A binder for the S1 motif domain of translation initiation factor 2 subunit alpha, from Halobacterium salinarum, faced a mixed chemical problem. The site's strands and loops presented aromatic and aliphatic side chains among acids, bases and backbone polar groups. Covering nonpolar surface is generally favorable, but any polar group stripped of water along the way needs a new partner.

Target sequence: GELVVGKVDDIEDFGVFVDLEQYQDKRGLVHVSEVASGWIKNVRDHVNEDQTVVAKVLGVDESAQQIDLSLK

Starting design, a helical minibinder of 76 residues: MSVYDRLLEAAEENPELNRPAPDDPDEAEELASELRRRAGLDAEDEDDVFGALQYGQANPGTIADVVRAYRAFRSR

Predicted starting complex, target first:
């Protein structure tokens, strides 16, 4: 649940990687299912590299050093 | 009952709908509409159904498997 601020670092077919101000030792990932409502044909239609976003933390995957995020 | 609980129940009660998650947008739309209807959900809930189906592309499995995984993912 908490909200965090980050910057879009990398855009892939499966999701969006986000550099987080609050969690420098981990990367944020917005899975494609969490980018926007509806079926996402192209992730790049919804976000841009270097874009600042506010995302909701869904959970932490310690094995991947990853924070799962949602833009919904 | 959550939207995802209703979707899971619909997939489990209707085995003909419990097939591998589609990767074709037209097939996904048709399946999402049918699942929503069988689960007794409103049209406004269809975006949550799309979310579950799209989550399944990265996490392969039958519809029930995908909805179960997505429910856990969203409930964290």
């Amino acid at each position: 649940g908490e909200l965090v601020v980050g910057k879009v670092d990398d855009i892939e077919d499966f999701g969006v990687f986000v550099d987080l101000e609050q969690y420098q030792d981990k990367r944020g990932l917005v899975h494609v299912s969490e980018v926007a409502s509806g079926w996402i044909k192209n992730v790049r239609d919804h976000v841009n590299e270097d874009q600042t976003v506010v995302a909701k933390v869904l959970g932490v995957d310690e094995s991947a050093q990853q924070i799962d995020l949602s833009l919904k | 009952m959550s939207v995802y609980d209703r979707l899971l129940e619909a997939a489990e009660e209707n085995p003909e709908l419990n097939r591998p998650a589609p990767d074709d947008p037209d097939e996904a739309e048709e399946l999402a509409s049918e699942l929503r209807r069988r689960a007794g959900l409103d049209a406004e809930d269809e975006d949550d159904v799309f979310g579950a189906l799209q989550y399944g592309q990265a996490n392969p499995g039958t519809i029930a498997d995908v909805v179960r995984a997505y429910r856990a993912f969203r409930s964290r």

All structures and binding outcomes here were predicted by computation, and none was measured. The starting design, which could not be placed reliably on the target, served as the first running best.

## Candidate 1: Q54I/F73Y/R76Y

With Q54I/F73Y/R76Y, computed binding went down. The substitutions put isoleucine in helix 3 and tyrosines in helix 4 and at the chain's end. Neither design had a dependable placement, so contacts could not explain the difference. The starting design stayed.

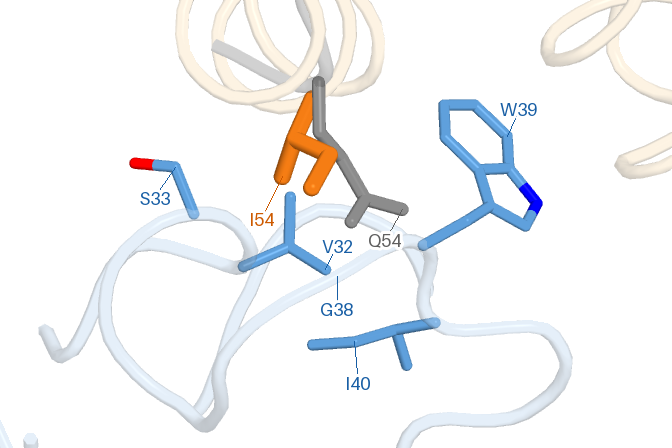
Q54I near target Val32, Ser33, Gly38, Trp39 and Ile40, with the old side chain gray, the new one orange and target residues blue. These views use one predicted model apiece and draw its polar contacts as dashes; the discussion ignores those that don't recur across predictions.

## Candidate 2: A58S

A58S scored above the starting design and became the running best. The binder now took a defined position, with Ser58 in helix 3 resting against target His31 and hydrogen bonding to it. Serine adds only a hydroxyl to alanine, which probably gave the imidazole ring a partner while demanding little room.

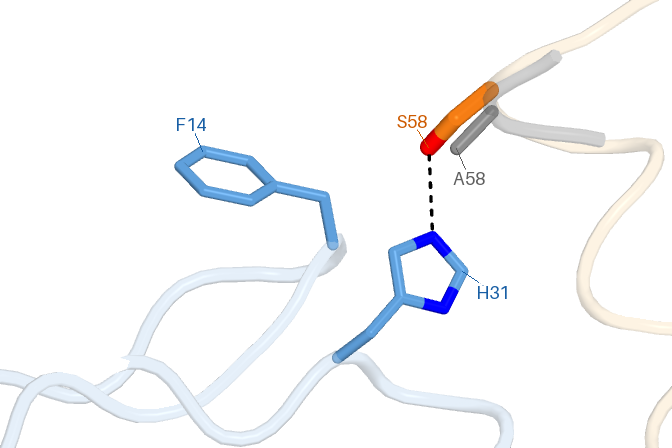
A58S beside target Phe14 and His31.

## Candidate 3: D23F/Y70I/F73I

D23F/Y70I/F73I scored far below the running best and was dropped. In helix 4, Tyr70 had hydrogen bonded to target Glu34, and Phe73 had covered target Glu34, Leu58 and Asp68. The binder's loop residue Asp23 had only grazed target Trp39. The variant had no reliable placement, plausibly because two rings and a hydroxyl were removed from helix 4, though no substitution was isolated.

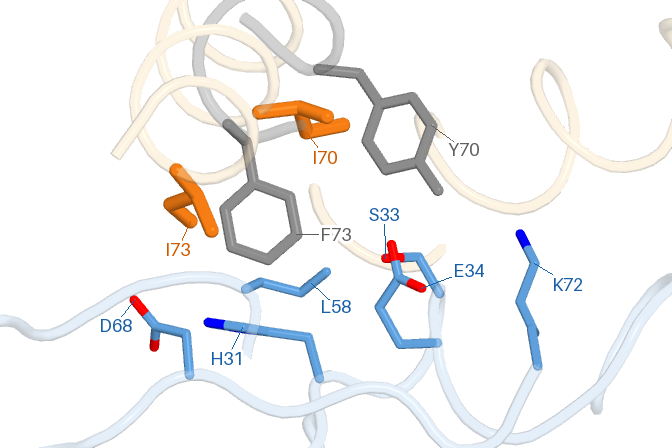
F73I and Y70I with target His31, Ser33, Glu34, Leu58, Asp68 and Lys72.

## Candidate 4: D23Q/Y55I/R76P

Computed binding fell sharply with D23Q/Y55I/R76P, which was discarded. Besides changing the peripheral Asp23, it removed the helix 3 ring of Tyr55 from target His31 and the salt bridge between terminal Arg76 and target Asp68. Any of these changes could have contributed to the now uncertain docking.

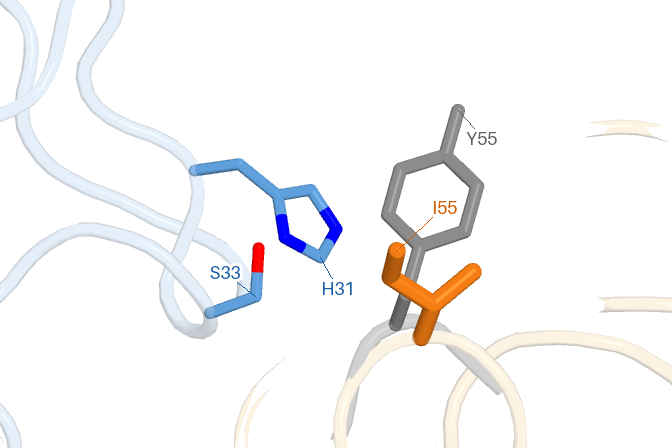
Y55I near target His31 and Ser33, with the variant laid onto the earlier design's pose.

## Candidate 5: P25E/S58Y/F73D

P25E/S58Y/F73D also scored far below the running best and was set aside. Pro25 in helix 2 had touched target Trp39 and Lys41, but no trustworthy interface remained. Tyrosine may have been too bulky where Ser58 met target His31, and aspartate at 73 may have been repelled by target Glu34 and Asp68. The three effects could not be separated.

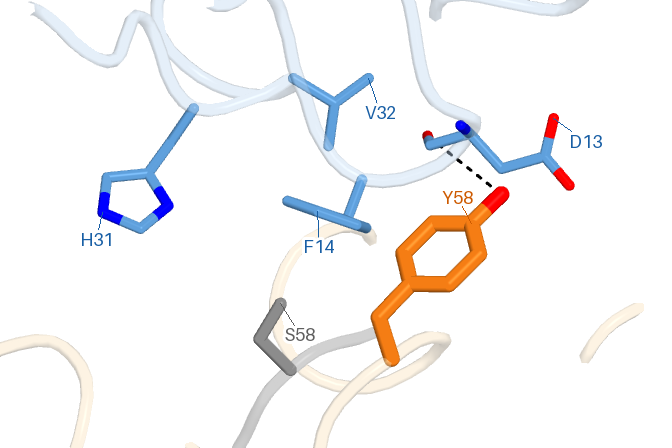
S58Y among target Asp13, Phe14, His31 and Val32.

## Candidate 6: Q57L

Q57L lowered computed binding and was not kept. Gln57 in helix 3 had lain against target Trp39, whereas leucine left the binder's position unresolved. Leucine might seem a natural partner for an indole ring, and the contacts did not explain the loss. Its branching or its lack of polar groups may have mattered.

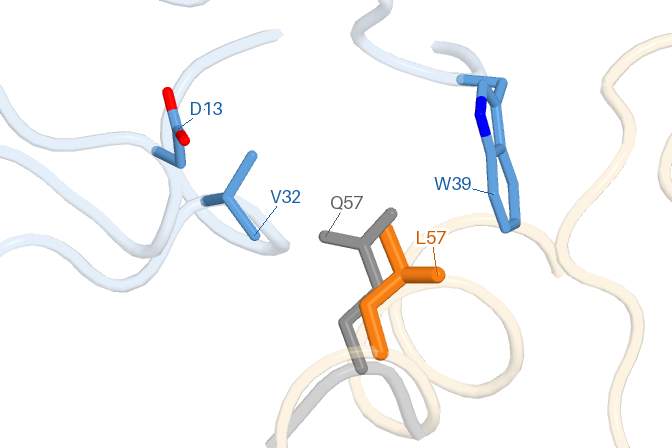
Q57L with target Asp13, Val32 and Trp39.

## Candidate 7: A28L/F73N/R76N

A28L/F73N/R76N sent computed binding far down, leaving the running best unchanged. Ala28 in helix 2 had fitted against target Trp39, where leucine might have been crowded. The asparagines replaced both the ring over target Leu58 and the charge paired with target Asp68. With no credible docking left, the individual costs were unknown.

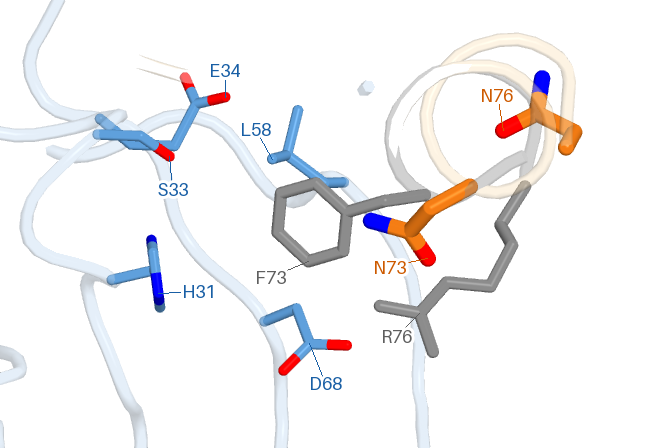
F73N and R76N near target His31, Ser33, Glu34, Leu58 and Asp68.

## Candidate 8: Y55Q

Y55Q alone scored far below the running best and was rejected. Replacing the tyrosine that lay against target His31 was enough to unsettle the predicted complex. Together with the isoleucine in candidate 4, this suggested that the histidine favored a broad, flat ring at binder position 55.

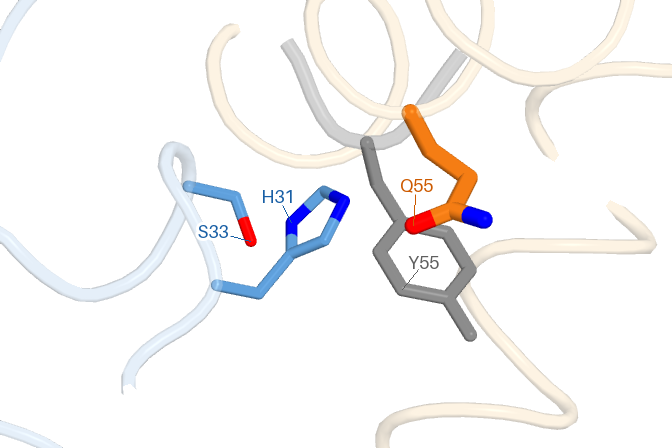
Y55Q beside target His31 and Ser33.

## Candidate 9: R76Q

Computed binding went up with R76Q, which joined A58S in the running best. The terminal residue exchanged its salt bridge to target Asp68 for a hydrogen bond and also touched target Gly59. Elsewhere, binder Tyr55 gained contact with target Ser33. Exposed salt bridges often yield little net energy, and the shorter amide may have fitted this strand better while still pairing with the acid.

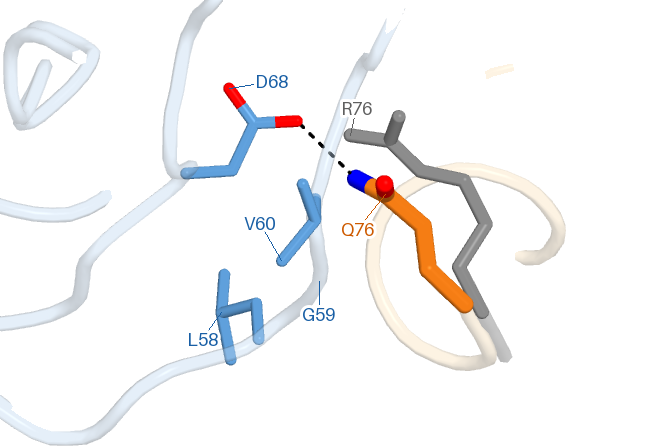
R76Q with target Leu58, Gly59, Val60 and Asp68.

## Candidate 10: F50Q

F50Q scored far below the new running best and was dropped. Phe50 in helix 3 had leaned on target Gly38 and Trp39, which glutamine scarcely reached. Binder Gln54 and Tyr55 also lost contact with target Ser33, suggesting that the change had disturbed the seating of the helix beyond this one position.

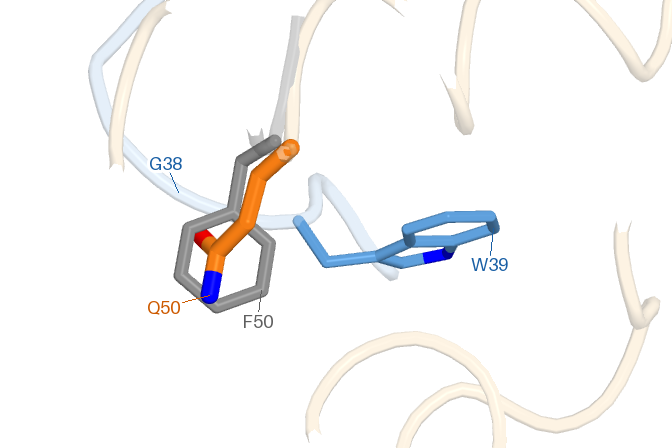
F50Q beside target Gly38 and Trp39.

## Candidate 11: P25E/F50M/G51S

P25E/F50M/G51S raised computed binding, and all three were carried forward. Glu25 kept proline's contact with target Trp39 and added a salt bridge to target Lys41. Met50 preserved the packing against target Gly38 and Trp39. Next along helix 3, Gly51 had hardly engaged the target, whereas Ser51 hydrogen bonded to target Lys72 and the Gly38 backbone.

Binder Asp47 traded a hydrogen bond to target Ser37 for contact with Gly38, and target Ser33 gained binder Tyr70 as a neighbor while losing Gln54. The new polar pairings were plausible contributors, but the gain belonged to the set.

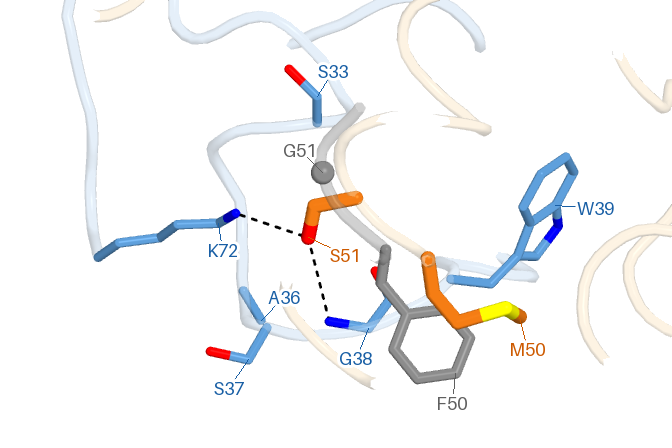
G51S and F50M with target Ser33, Ala36, Ser37, Gly38, Trp39 and Lys72.

## Candidate 12: F73L

F73L scored below the running best, so phenylalanine stayed. Leucine still reached target Leu58 and Asp68 but no longer Glu34, and binder Gln76 lost its hydrogen bond to target Asp68. Hydrophobicity alone apparently could not replace the reach of a ring.

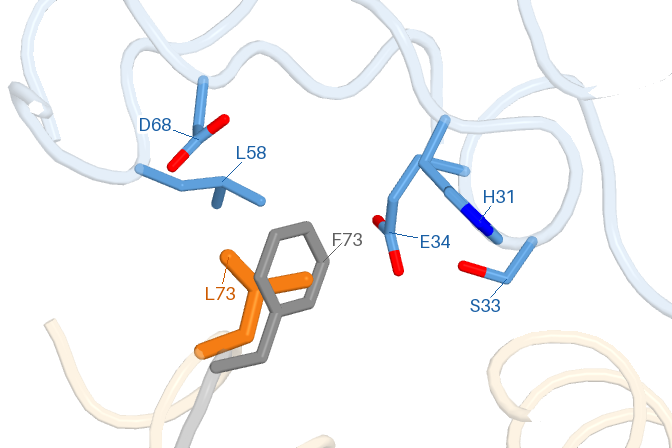
F73L near target His31, Ser33, Glu34, Leu58 and Asp68.

## Candidate 13: E25P/M50Q/Q57R

With E25P/M50Q/Q57R, computed binding went down, and the set was discarded. Gln50 and Arg57 hydrogen bonded to the target backbone at Trp39 and Ile40, respectively, and Arg57 also touched target Val32. Binder Gln54 gained a bond to the backbone of target Gly38.

However, Pro25 lost the salt bridge to target Lys41 and the contact with Trp39. Binder Tyr55, Ser58 and Tyr70 lost packing against target Ser33, His31 and Glu34, respectively. These losses may have outweighed the new hydrogen bonds, which must compete with bonds to water.

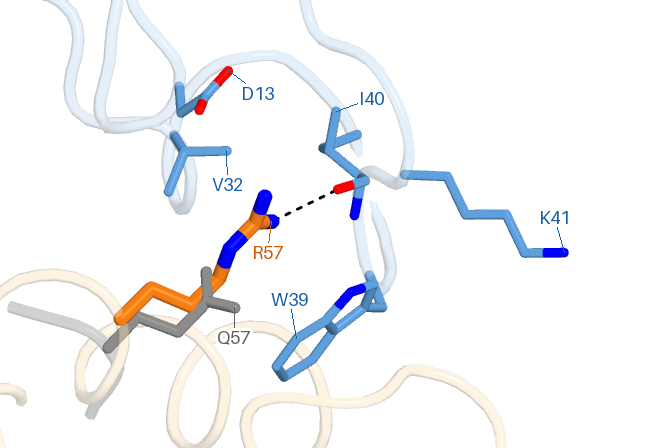
Q57R among target Asp13, Val32, Trp39, Ile40 and Lys41.

## Candidate 14: D24W

D24W scored about level with the running best and was not adopted. Both aspartate and tryptophan merely brushed target Trp39 from this binder loop. The large ring presumably added little because it buried little target surface.

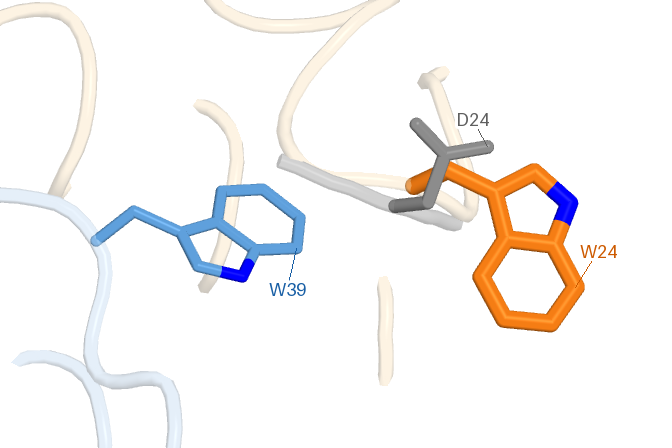
D24W near target Trp39.

## Candidate 15: S51A

S51A brought computed binding down, and serine was retained. Deleting the hydroxyl removed the hydrogen bonds to target Lys72 and the Gly38 backbone, leaving only glancing contacts. This isolated change supported the inference that Ser51 had contributed to the gain in candidate 11.

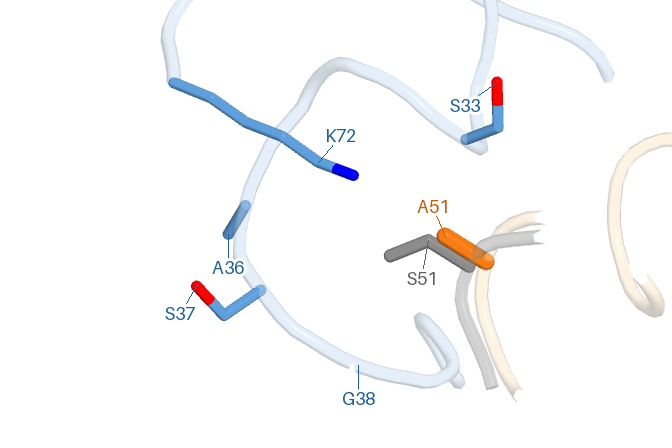
S51A with target Ser33, Ala36, Ser37, Gly38 and Lys72.

## Candidate 16: D48E/M50S/F73Y

D48E/M50S/F73Y scored above the running best and replaced it. Asp48 in helix 3 had lacked a steady partner, but the longer Glu48 formed a salt bridge with target Lys72. Ser50 still lay against target Gly38 and Trp39, so that contact did not require a large hydrophobic side chain. Tyr73 kept target Leu58 and Asp68 as neighbors and exchanged Glu34 for His31.

Binder Tyr70 gained a hydrogen bond to the backbone of target Ser33, while binder Arg74 came near the like charge of target Lys72, a possible cost. No single substitution could be credited.

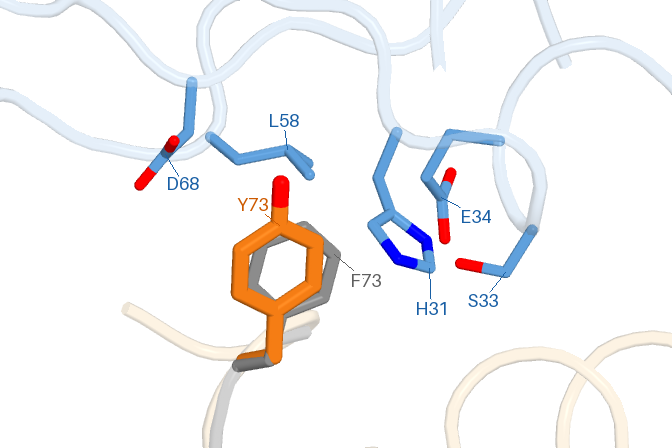
F73Y near target His31, Ser33, Glu34, Leu58 and Asp68.

## The overall best

Candidate 16 was the overall best, carrying P25E/D48E/F50S/G51S/A58S/F73Y/R76Q. It scored far above the starting design, and its interface was predicted with confidence.

Final sequence: MSVYDRLLEAAEENPELNRPAPDDEDEAEELASELRRRAGLDAEDEDEVSSALQYGQSNPGTIADVVRAYRAYRSQ

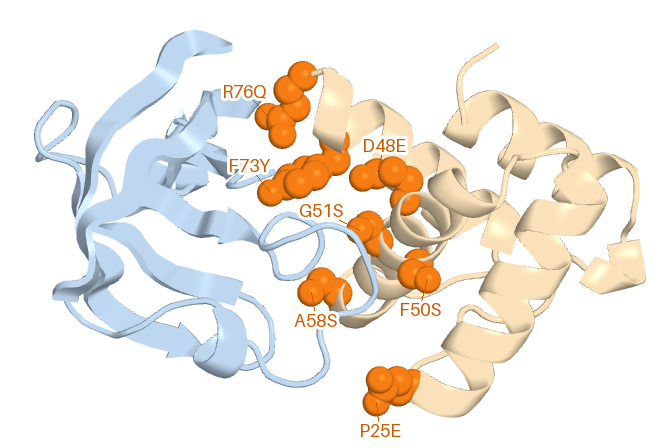
The final complex, with the target pale blue, the binder pale orange and side chains that differ from the start as orange spheres.

## What the predictions favored

The predictions favored an interface carried mainly by binder helices 3 and 4. Binder Glu25, Ala28, Ser50, Gln54 and Gln57 gathered around target Trp39, while binder Asp47, Ser51 and Gln54 hydrogen bonded to the neighboring target backbone. Small hydroxyl side chains at binder positions 51 and 58 had direct support from single substitutions, as did tyrosine at 55, beside target His31, and glutamine at 76, beside target Asp68. Position 73 did best with an aromatic ring over target Leu58. Binder Tyr70, bonded to target Ser33, Glu34 and Lys72, and the glutamates at 25 and 48, near target lysines, looked useful but were tested only in combinations.

The predictions argued against removing the rings at binder positions 55 and 73, deleting the hydroxyl at 51, or placing leucine at 57 or glutamine at 50. Extra bulk at 24 brought nothing. Overall, they favored keeping the rings at 55, 70 and 73 and adding polar groups of the right length to meet the target's own.